Side-chain swaps in a nanobody against a Pseudomonas cytoplasmic protein

The starting design was a 120-residue nanobody (VHH) that sat across strands, loops and neighbouring helices of a cytoplasmic protein from Pseudomonas, using all three CDRs and part of its framework. Every structure and binding outcome described here was predicted by computation rather than measured.

Target sequence: MRTSIYDRISEQRLREEQRQEEERLAQEALDAPPPPSERFLTNELSFVRPVGFKDKTFHVFTLTDIGPSPLSVVVGRSVVEDDADLETVAQQLLKELGKSLSHLQWVEPLFPTQIAGVDARQVEFKWRQQGQPVHQLQVIFLHQDEQQQPLLMQITATSNGTKGMTPEERAAFFSIIDTLELRRPDAAPDTTDGEAVSV

Starting nanobody sequence: QVQLQESGGGLVQPGGSLRLSCAASGFTLSDSTMNWVRQAPEKGLEWVSAIMTLDGRTYYKDSVKGRFTVSRDNAKNTLYLQMNSLKPEDAAQYYCAKYDIEDFERKEYRGQGTQVTVSS

Predicted complex (target, then binder):
């Protein structure tokens, strides 16, 4: 067994959403002046992002370095409209799950919560990818990028076990959620003294 | 058919306590994540608290953490909200809520609500 079915499906969903957004933005960019170049930053590097390039970054965490992971967590991000409403976005995501996932079974329906001091939605479901059971637990909320553009943040745990997510796997996911803090990234490059890029 | 009936509201002074109840019928309360929501006059619904089915994990809005406690009694099929150290901003109509998903749309079931008034 290579990677978890959920990891591929979660990544496929994020890629599909990104592809549709790219098509929309490309049409709008034909009608608008080019924005200024922006500096892209990670913990390890920075560079000037060429005009028109979209940041499609997501983070994947697994328990194993090699081979299948019994639990994986994906942190995704999507640009949303300035006046986005979390409930409306969450309803749209429920509809997309119904279009994309086979044999969908709700473990917990979508319900409101509060995480890291902001409104959130949480949902838990099982489905089948090519006959294999997949168990997912997802939290979503709105945030901003370093340019204060509104983002939808999605944090999704996938259990690869055939018996679904274990209590230990649930506890690991909630340790992430319970320690979550929202950060305001510094938009200026090289803003900290003494942190030089080494080559 | 899902039915929810809230009770236990009333008038209380700031710093006082109330215990709200939500009697459920038409479903087993322990099989659903249950929520408390509230609505102050001329405001939208505000989520307050939840208790999950599987592990009994509780969730609270930050402004009520440490003051409110959600619980349930499965034998009575009843949800509770213990509200301590009440503040004027807690005054609202309180509802218990159950959510389902039908045709990939979230559906909300609420009762009629019970009024909590906090005044000196």
């Amino acid at each position: 067994m290579r990677t978890s079915i959920y990891d591929r499906i979660s990544e496929q969903r994020l890629r599909e959403e990104q592809r549709q957004e790219e098509e929309r933005l490309a049409q709008e960019a034909l009608d608008a002046p080019p924005p200024p170049s922006e500096r892209f930053l990670t913990n390890e590097l920075s560079f000037v992002r060429p005009v028109g390039f979209k940041d499609k970054t997501f983070h994947v965490f697994t328990l194993t370095d090699i081979g299948p992971s019994p639990l994986s967590v994906v942190v995704g991000r999507s640009v949303v409209e300035d006046d986005a409403d979390l409930e409306t976005v969450a309803q749209q995501l429920l509809k997309e799950l119904g279009k994309s996932l086979s044999h969908l079974q709700w473990v917990e329906p979508l319900f409101p919560t509060q995480i890291a001091g902001v409104d959130a939605r949480q949902v838990e479901f099982k489905w089948r990818q090519q006959g294999q059971p997949v168990h997912q637990l997802q939290v979503i909320f709105l945030h901003q990028d370093e340019q204060q553009q509104p983002l939808l943040m999605q944090i999704t745990a996938t259990s690869n076990g055939t018996k679904g997510m274990t209590p230990e796997e649930r506890a690991a996911f909630f340790s992430i959620i319970d320690t979550l803090e929202l950060r305001r990234p510094d938009a200026a490059p090289d803003t900290t003294d003494g942190e030089a890029v080494s080559v | 058919q899902v039915q929810l009936q809230e009770s236990g509201g009333g008038l209380v002074q700031p710093g006082g306590s109330l215990r709200l109840s939500c009697a459920a019928s038409g479903f087993t309360l322990s099989d659903s994540t249950m929520n408390w929501v509230r609505q102050a006059p001329e405001k939208g619904l505000e989520w307050v608290s939840a208790i999950m089915t599987l592990d009994g994990r509780t969730y609270y809005k930050d402004s009520v953490k440490g003051r409110f406690t959600v619980s349930r009694d499965n034998a009575k099929n009843t949800l509770y909200l213990q509200m301590n150290s009440l503040k004027p901003e807690d005054a609202a109509q309180y509802y218990c809520a159950k959510y389902d998903i039908e045709d990939f749309e979230r559906k909300e079931y609420r009762g009629q609500g019970t009024q909590v008034t906090v005044s000196s």

Residues were numbered sequentially along each chain, without an antibody numbering scheme. At the centre of the site, binder T33, A50, M52, Y59 and Y99 gathered around target F111, while framework W47 lay against target P112, T113 and Q114. CDR2 reached target E108, R170, F174 and D178. CDR3 covered a nonpolar patch around target W106 and formed salt bridges with target E87 and K95. Each mutant was made from, and compared with, the best design so far, called the parent.

Swapping T to I at position 53 in CDR2 made predicted binding far weaker. The threonine had hydrogen-bonded to target E108 through its backbone, whereas the mutant could not be placed reliably on the target. Isoleucine has the same backbone, so its larger, nonpolar side chain may have been a poor neighbour for the glutamate.

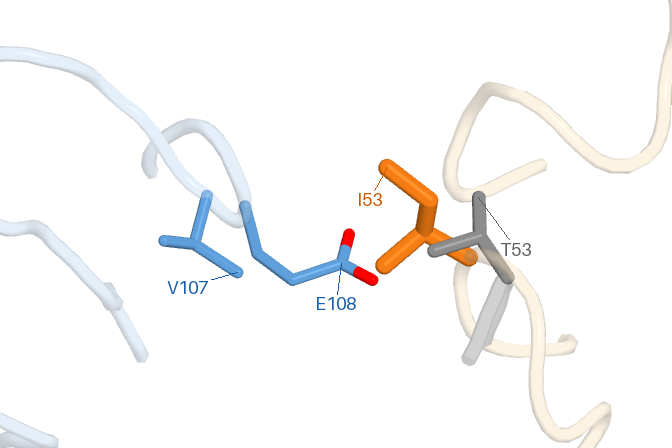
T to I at position 53, overlaid on the parent's pose, with the old side chain in gray, the new one in orange and target V107 and E108 in blue. The close-ups each come from a single predicted structure, whose polar contacts are dashed; the discussion ignores those that don't recur across predictions.

With Y to V at position 99 in CDR3, predicted binding was also much weaker. The tyrosine had rested against target F111 and P112, and no dependable complex emerged without it. Valine was probably too short to cover this central surface.

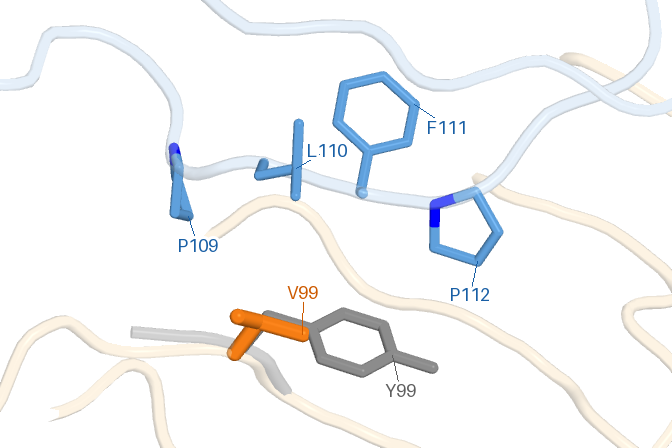
Y to V at position 99, overlaid on the parent's pose beside target P109, L110, F111 and P112.

The CDR3 swap R to L at position 106 greatly weakened predicted binding. Arginine had formed a salt bridge with target E87, touched target L110 and hydrogen-bonded through its backbone to target Q91. The mutant's placement was uncertain, but leucine's inability to pair with E87 was a plausible cause.

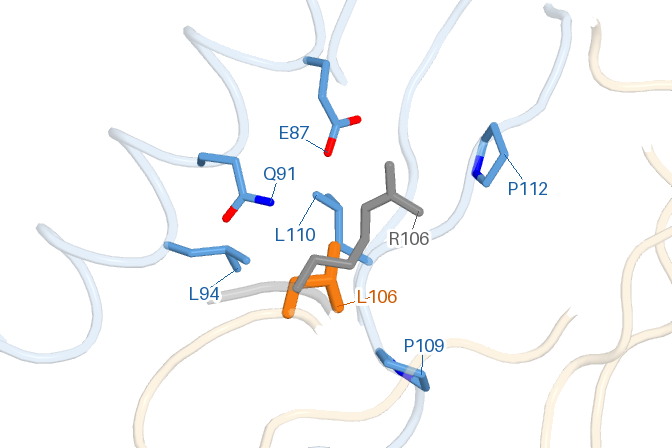
R to L at position 106, overlaid on the parent's pose near target E87, Q91 and L110.

Changing M to L at position 52 in CDR2 left predicted binding about the same. Both side chains lay against target E108 and F111, suggesting that either nonpolar residue could supply this contact. The starting design remained the parent.

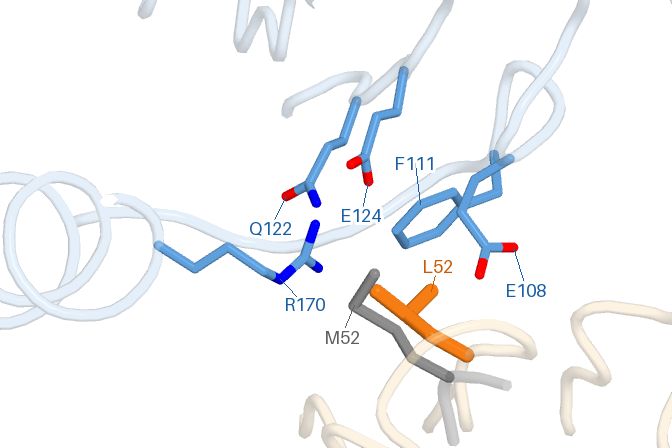
M to L at position 52, with target E108, F111 and E124.

Predicted binding became stronger with L to V at position 54 in CDR2. Leucine had only grazed target V107, E108, E124 and R170, whereas valine settled against R170. The shorter branched side chain apparently fitted this spot better, and the mutant became the parent.

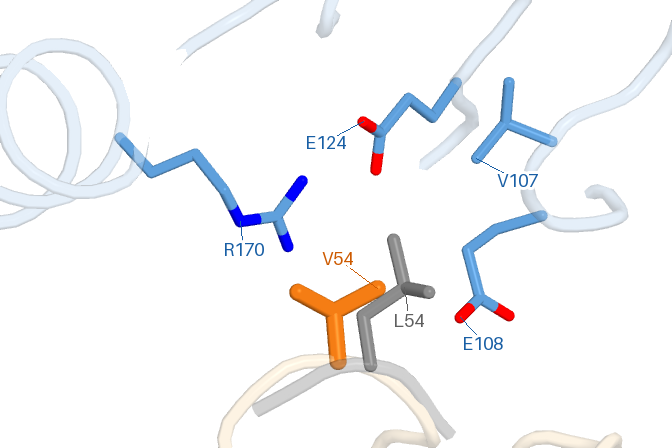
L to V at position 54, with target V107, E108, E124 and R170.

A double mutant, M to R at position 52 in CDR2 and I to M at position 101 in CDR3, showed stronger predicted binding. Arginine kept the contacts with target E108 and F111 and added a salt bridge to target E124, despite lying near the positive target R170. Methionine touched target L94, W106 and P109, as isoleucine had. Elsewhere, the backbone of binder D103 gained a hydrogen bond to target W106, and binder R106 gained one to the backbone of target L110, while binder V54 and D55 lost their contacts with target R170. The new salt bridge was a likely contributor, although this comparison could not separate the swaps. Both were carried forward.

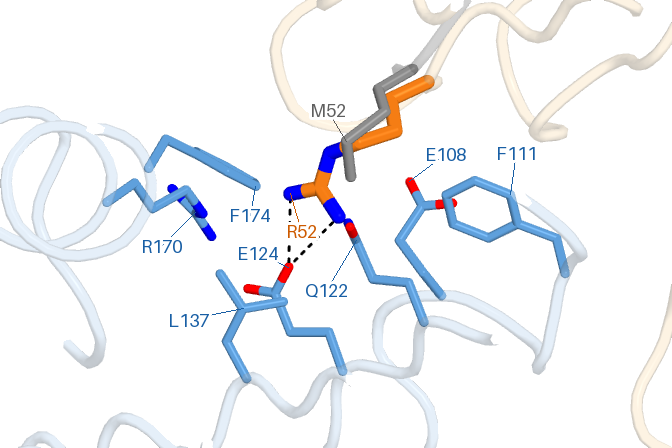
M to R at position 52, with target E108, F111, E124 and R170.

Swapping R to L at position 52 weakened predicted binding. Leucine still touched target E108 and F111 but could not pair with target E124, and binder M101 drew away from target L94. Binder V54 and D55 regained their contacts with target R170, and binder T33 reached target P109, evidently without making up the loss. This supported a role for the arginine itself, which was retained.

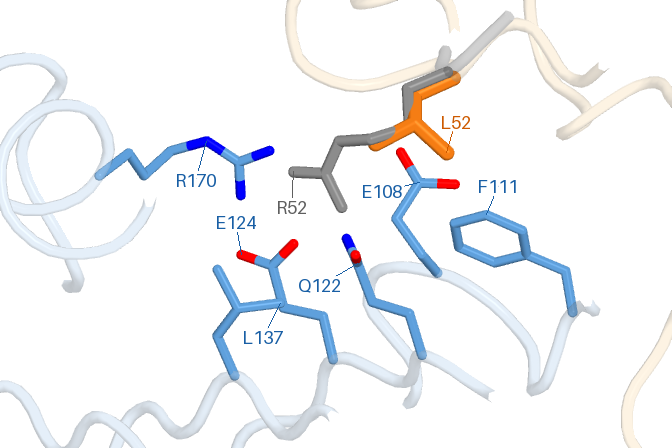
R to L at position 52, with target E108, F111, E124 and R170.

In CDR1, T to L at position 33 strengthened predicted binding. Threonine had hydrogen-bonded to target E108 and touched F111; leucine gave up that bond and lay against target P109 and F111. Binder T53 now hydrogen-bonded to E108 through its side chain, and binder V54 and D62 rested against target R170 and Q114, respectively. Binder W47 lost its contact with Q114 and its hydrogen bond to the target P112 backbone, and binder R106 no longer lay against target L110. Fuller nonpolar cover, with E108 served by another partner, may have outweighed these losses. This mutant became the parent.

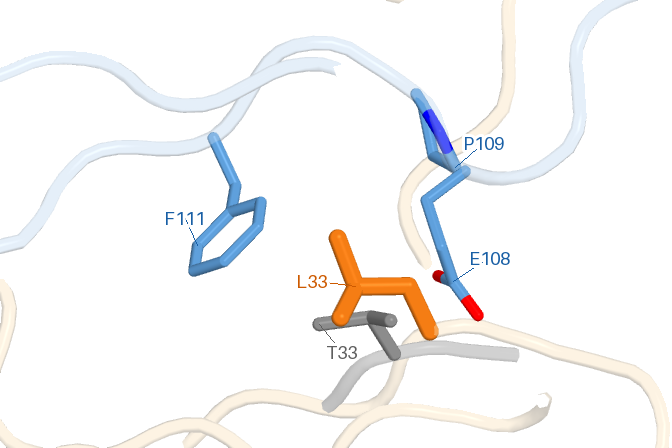
T to L at position 33, with target E108, P109 and F111.

When R to L at position 52 was repeated in this parent, predicted binding was far weaker. The arginine had again been paired with target E124, and this time the leucine mutant had no reliable placement. Why the penalty was larger alongside binder L33 was unclear.

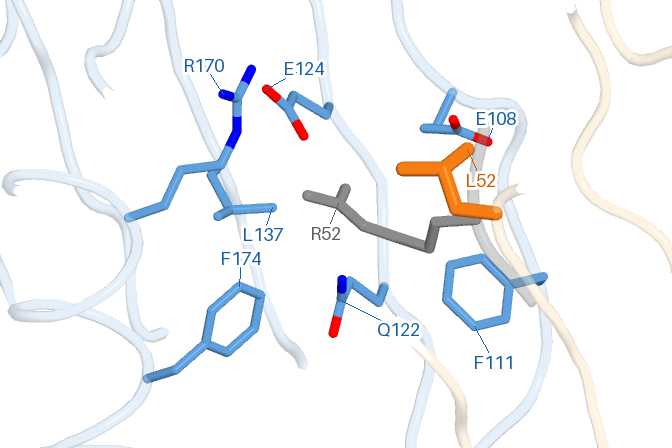
R to L at position 52, overlaid on the parent's pose near target E108, F111, E124 and F174.

The swap R to K at position 106 gave weaker predicted binding. Lysine kept the salt bridge to target E87 and, like arginine, lay near target R121, but it lost the hydrogen bond to the target L110 backbone. Binder F104 also lost contact with target W106. Charge alone thus seemed insufficient, perhaps because arginine's broad guanidinium group could reach the acid and the backbone together.

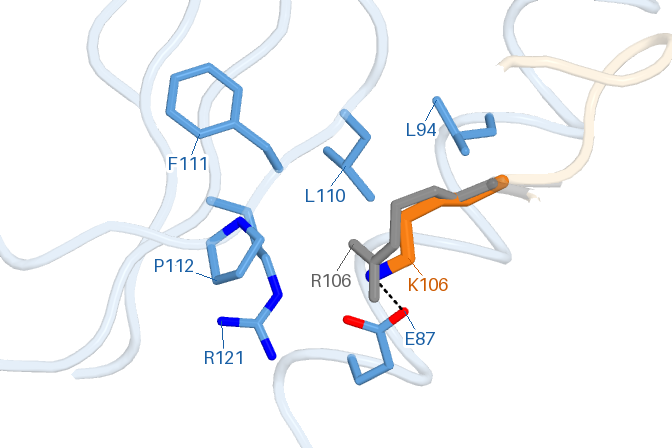
R to K at position 106, with target E87, L110 and R121.

Changing T to S at position 53 produced stronger predicted binding. Both residues hydrogen-bonded to target E108 through backbone and side chain, so the contacts did not explain the gain. Taken with the isoleucine result, it suggested a preference for a small polar residue here. Serine was carried forward.

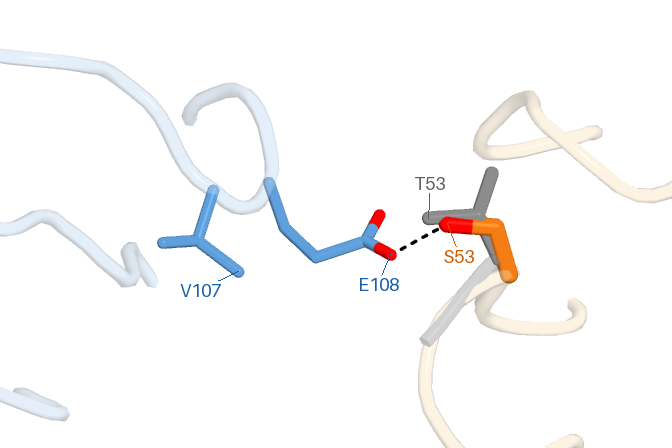
T to S at position 53, with target V107 and E108.

Predicted binding was far weaker after Y to W at position 59 in CDR2. Tyrosine had touched target F111 and Q122 and hydrogen-bonded to the latter. Tryptophan additionally reached target T113 and F174 but lost the hydrogen bond. The missing hydroxyl or the larger ring may have cost more than the wider contact returned.

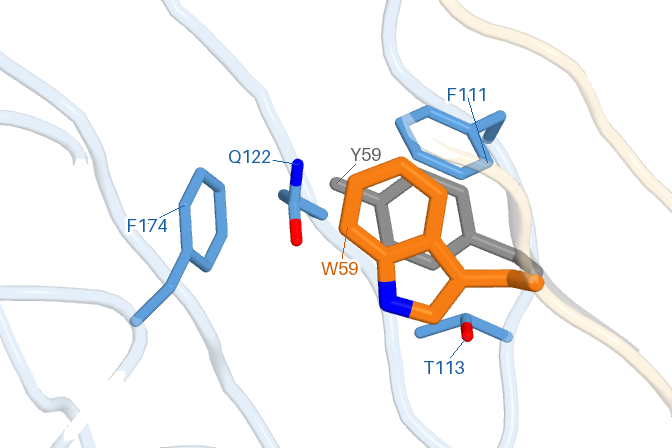
Y to W at position 59, with target F111, T113, Q122 and F174.

The CDR3 swap D to Y at position 100 made little difference to predicted binding. Each residue merely brushed target P109, so the ring apparently found little to engage. The parent kept its aspartate.

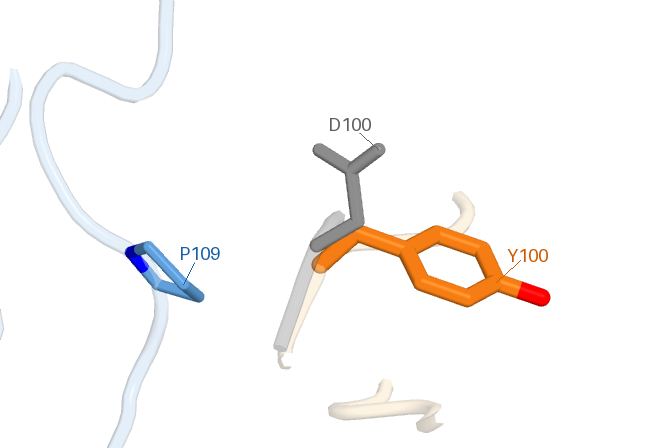
D to Y at position 100, with target P109.

With F to Y at position 104 in CDR3, predicted binding was essentially unchanged. Either ring lay against target G98, L104 and W106, and the added hydroxyl made no new contact. Phenylalanine was retained.

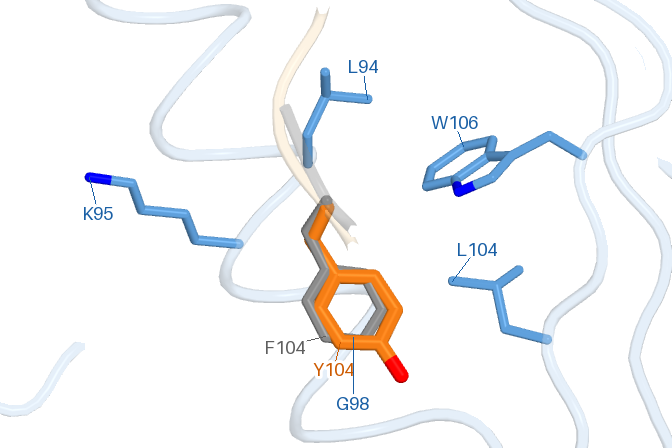
F to Y at position 104, with target G98, L104 and W106.

Swapping M to Y at position 101 led to weaker predicted binding. Tyrosine kept methionine's contacts with target W106 and P109, added target L94 and L110, and hydrogen-bonded to target Q91. Binder W47 also recovered its bond to the target P112 backbone. However, binder Y99 lost contact with target P109, and the hydrogen bonds from binder D103 to target W106 and from binder R106 to target L110 disappeared. The bulky ring may have won its contacts by displacing the rest of CDR3.

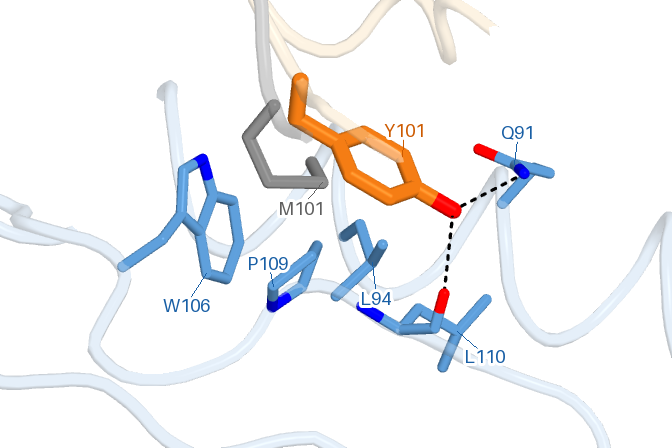
M to Y at position 101, with target Q91, L94, W106, P109 and L110.

The charge reversal R to E at position 57 in CDR2 made predicted binding much weaker. Arginine had lain against target F174 and formed a salt bridge with target D178, whereas glutamate held no consistent contact with the target. Repulsion from D178 probably compounded the loss of that pairing.

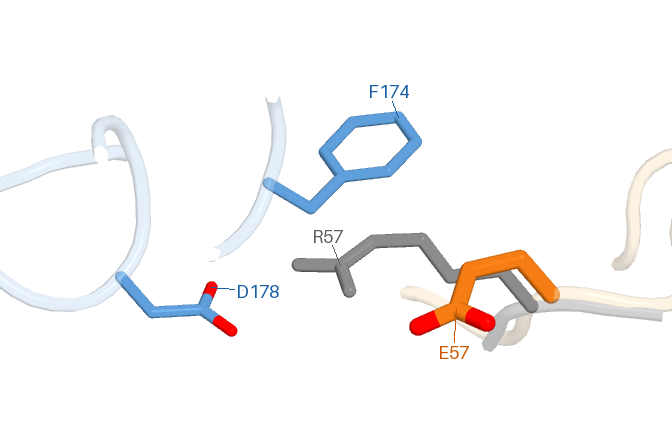
R to E at position 57, with target F174 and D178.

Far weaker predicted binding followed R to Y at position 106. Tyrosine touched target E87 and Q91 and hydrogen-bonded to E87, but the salt bridge and the bond to the target L110 backbone were gone. Binder Y99 also lost target P109, and binder D103 lost its bond to target W106. Together with leucine and lysine, this suggested that positive charge mattered most here and that arginine's shape added a further benefit.

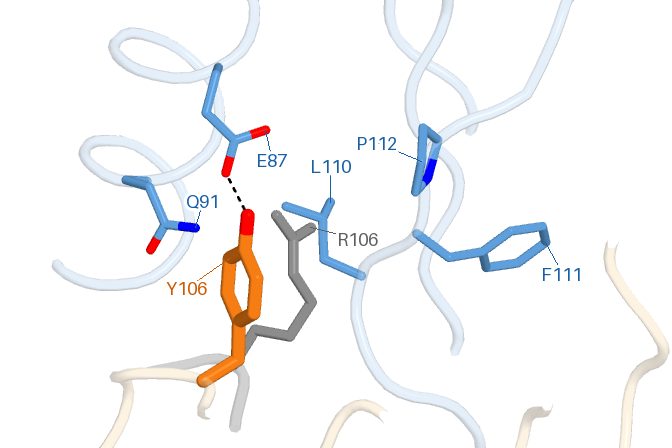
R to Y at position 106, with target E87, Q91 and L110.

Predicted binding stayed about level with D to M at position 100. Methionine, like aspartate and tyrosine, scarcely reached target P109, consistent with a tolerant position at the edge of the interface. The swap was not kept.

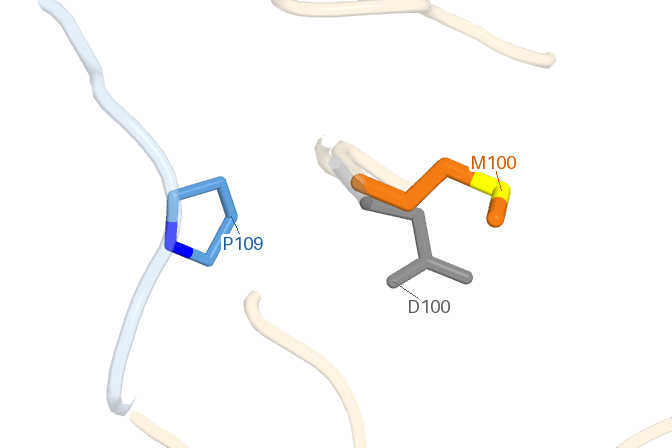
D to M at position 100, with target P109.

The best design overall carried T to L at position 33, M to R at position 52, T to S at position 53, L to V at position 54 and I to M at position 101. Its predicted binding was far stronger than that of the starting design, and its interface was modelled with confidence.

Final nanobody sequence: QVQLQESGGGLVQPGGSLRLSCAASGFTLSDSLMNWVRQAPEKGLEWVSAIRSVDGRTYYKDSVKGRFTVSRDNAKNTLYLQMNSLKPEDAAQYYCAKYDMEDFERKEYRGQGTQVTVSS

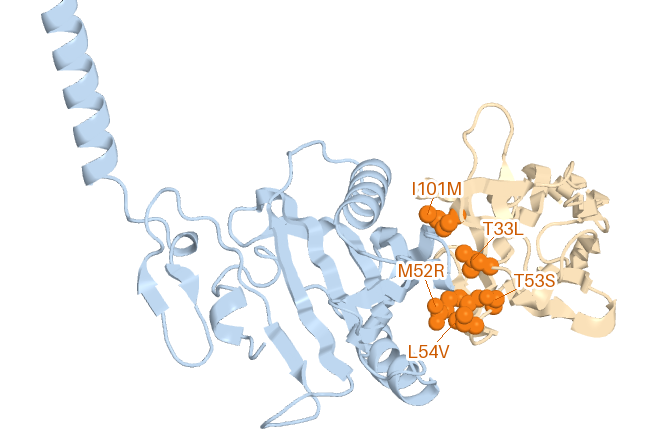
The whole final complex, with the target in pale blue, the binder in pale orange and the side chains that differ from the start as orange spheres.

Overall, the predictions favored nonpolar cover of target P109, F111 and P112, supplied by leucine at binder position 33 and tyrosines at 59 and 99, with binder Y59 also hydrogen-bonding to target Q122. Beside target E108 they favored compact binder residues, serine at 53 and valine at 54. Around this centre they preferred arginines at binder positions 52, 57 and 106, paired with target E124, D178 and E87, respectively. The patch around target W106 accepted phenylalanine or tyrosine at binder position 104 and methionine at 101, although methionine was never compared with isoleucine on its own. Binder position 100 tolerated each residue tried. In the binder, the predictions disfavored replacing any of these arginines, even with lysine at 106, shrinking Y99, placing a larger nonpolar residue at 53, or introducing bulkier aromatic side chains at 59 or 101, even when these touched more of the target.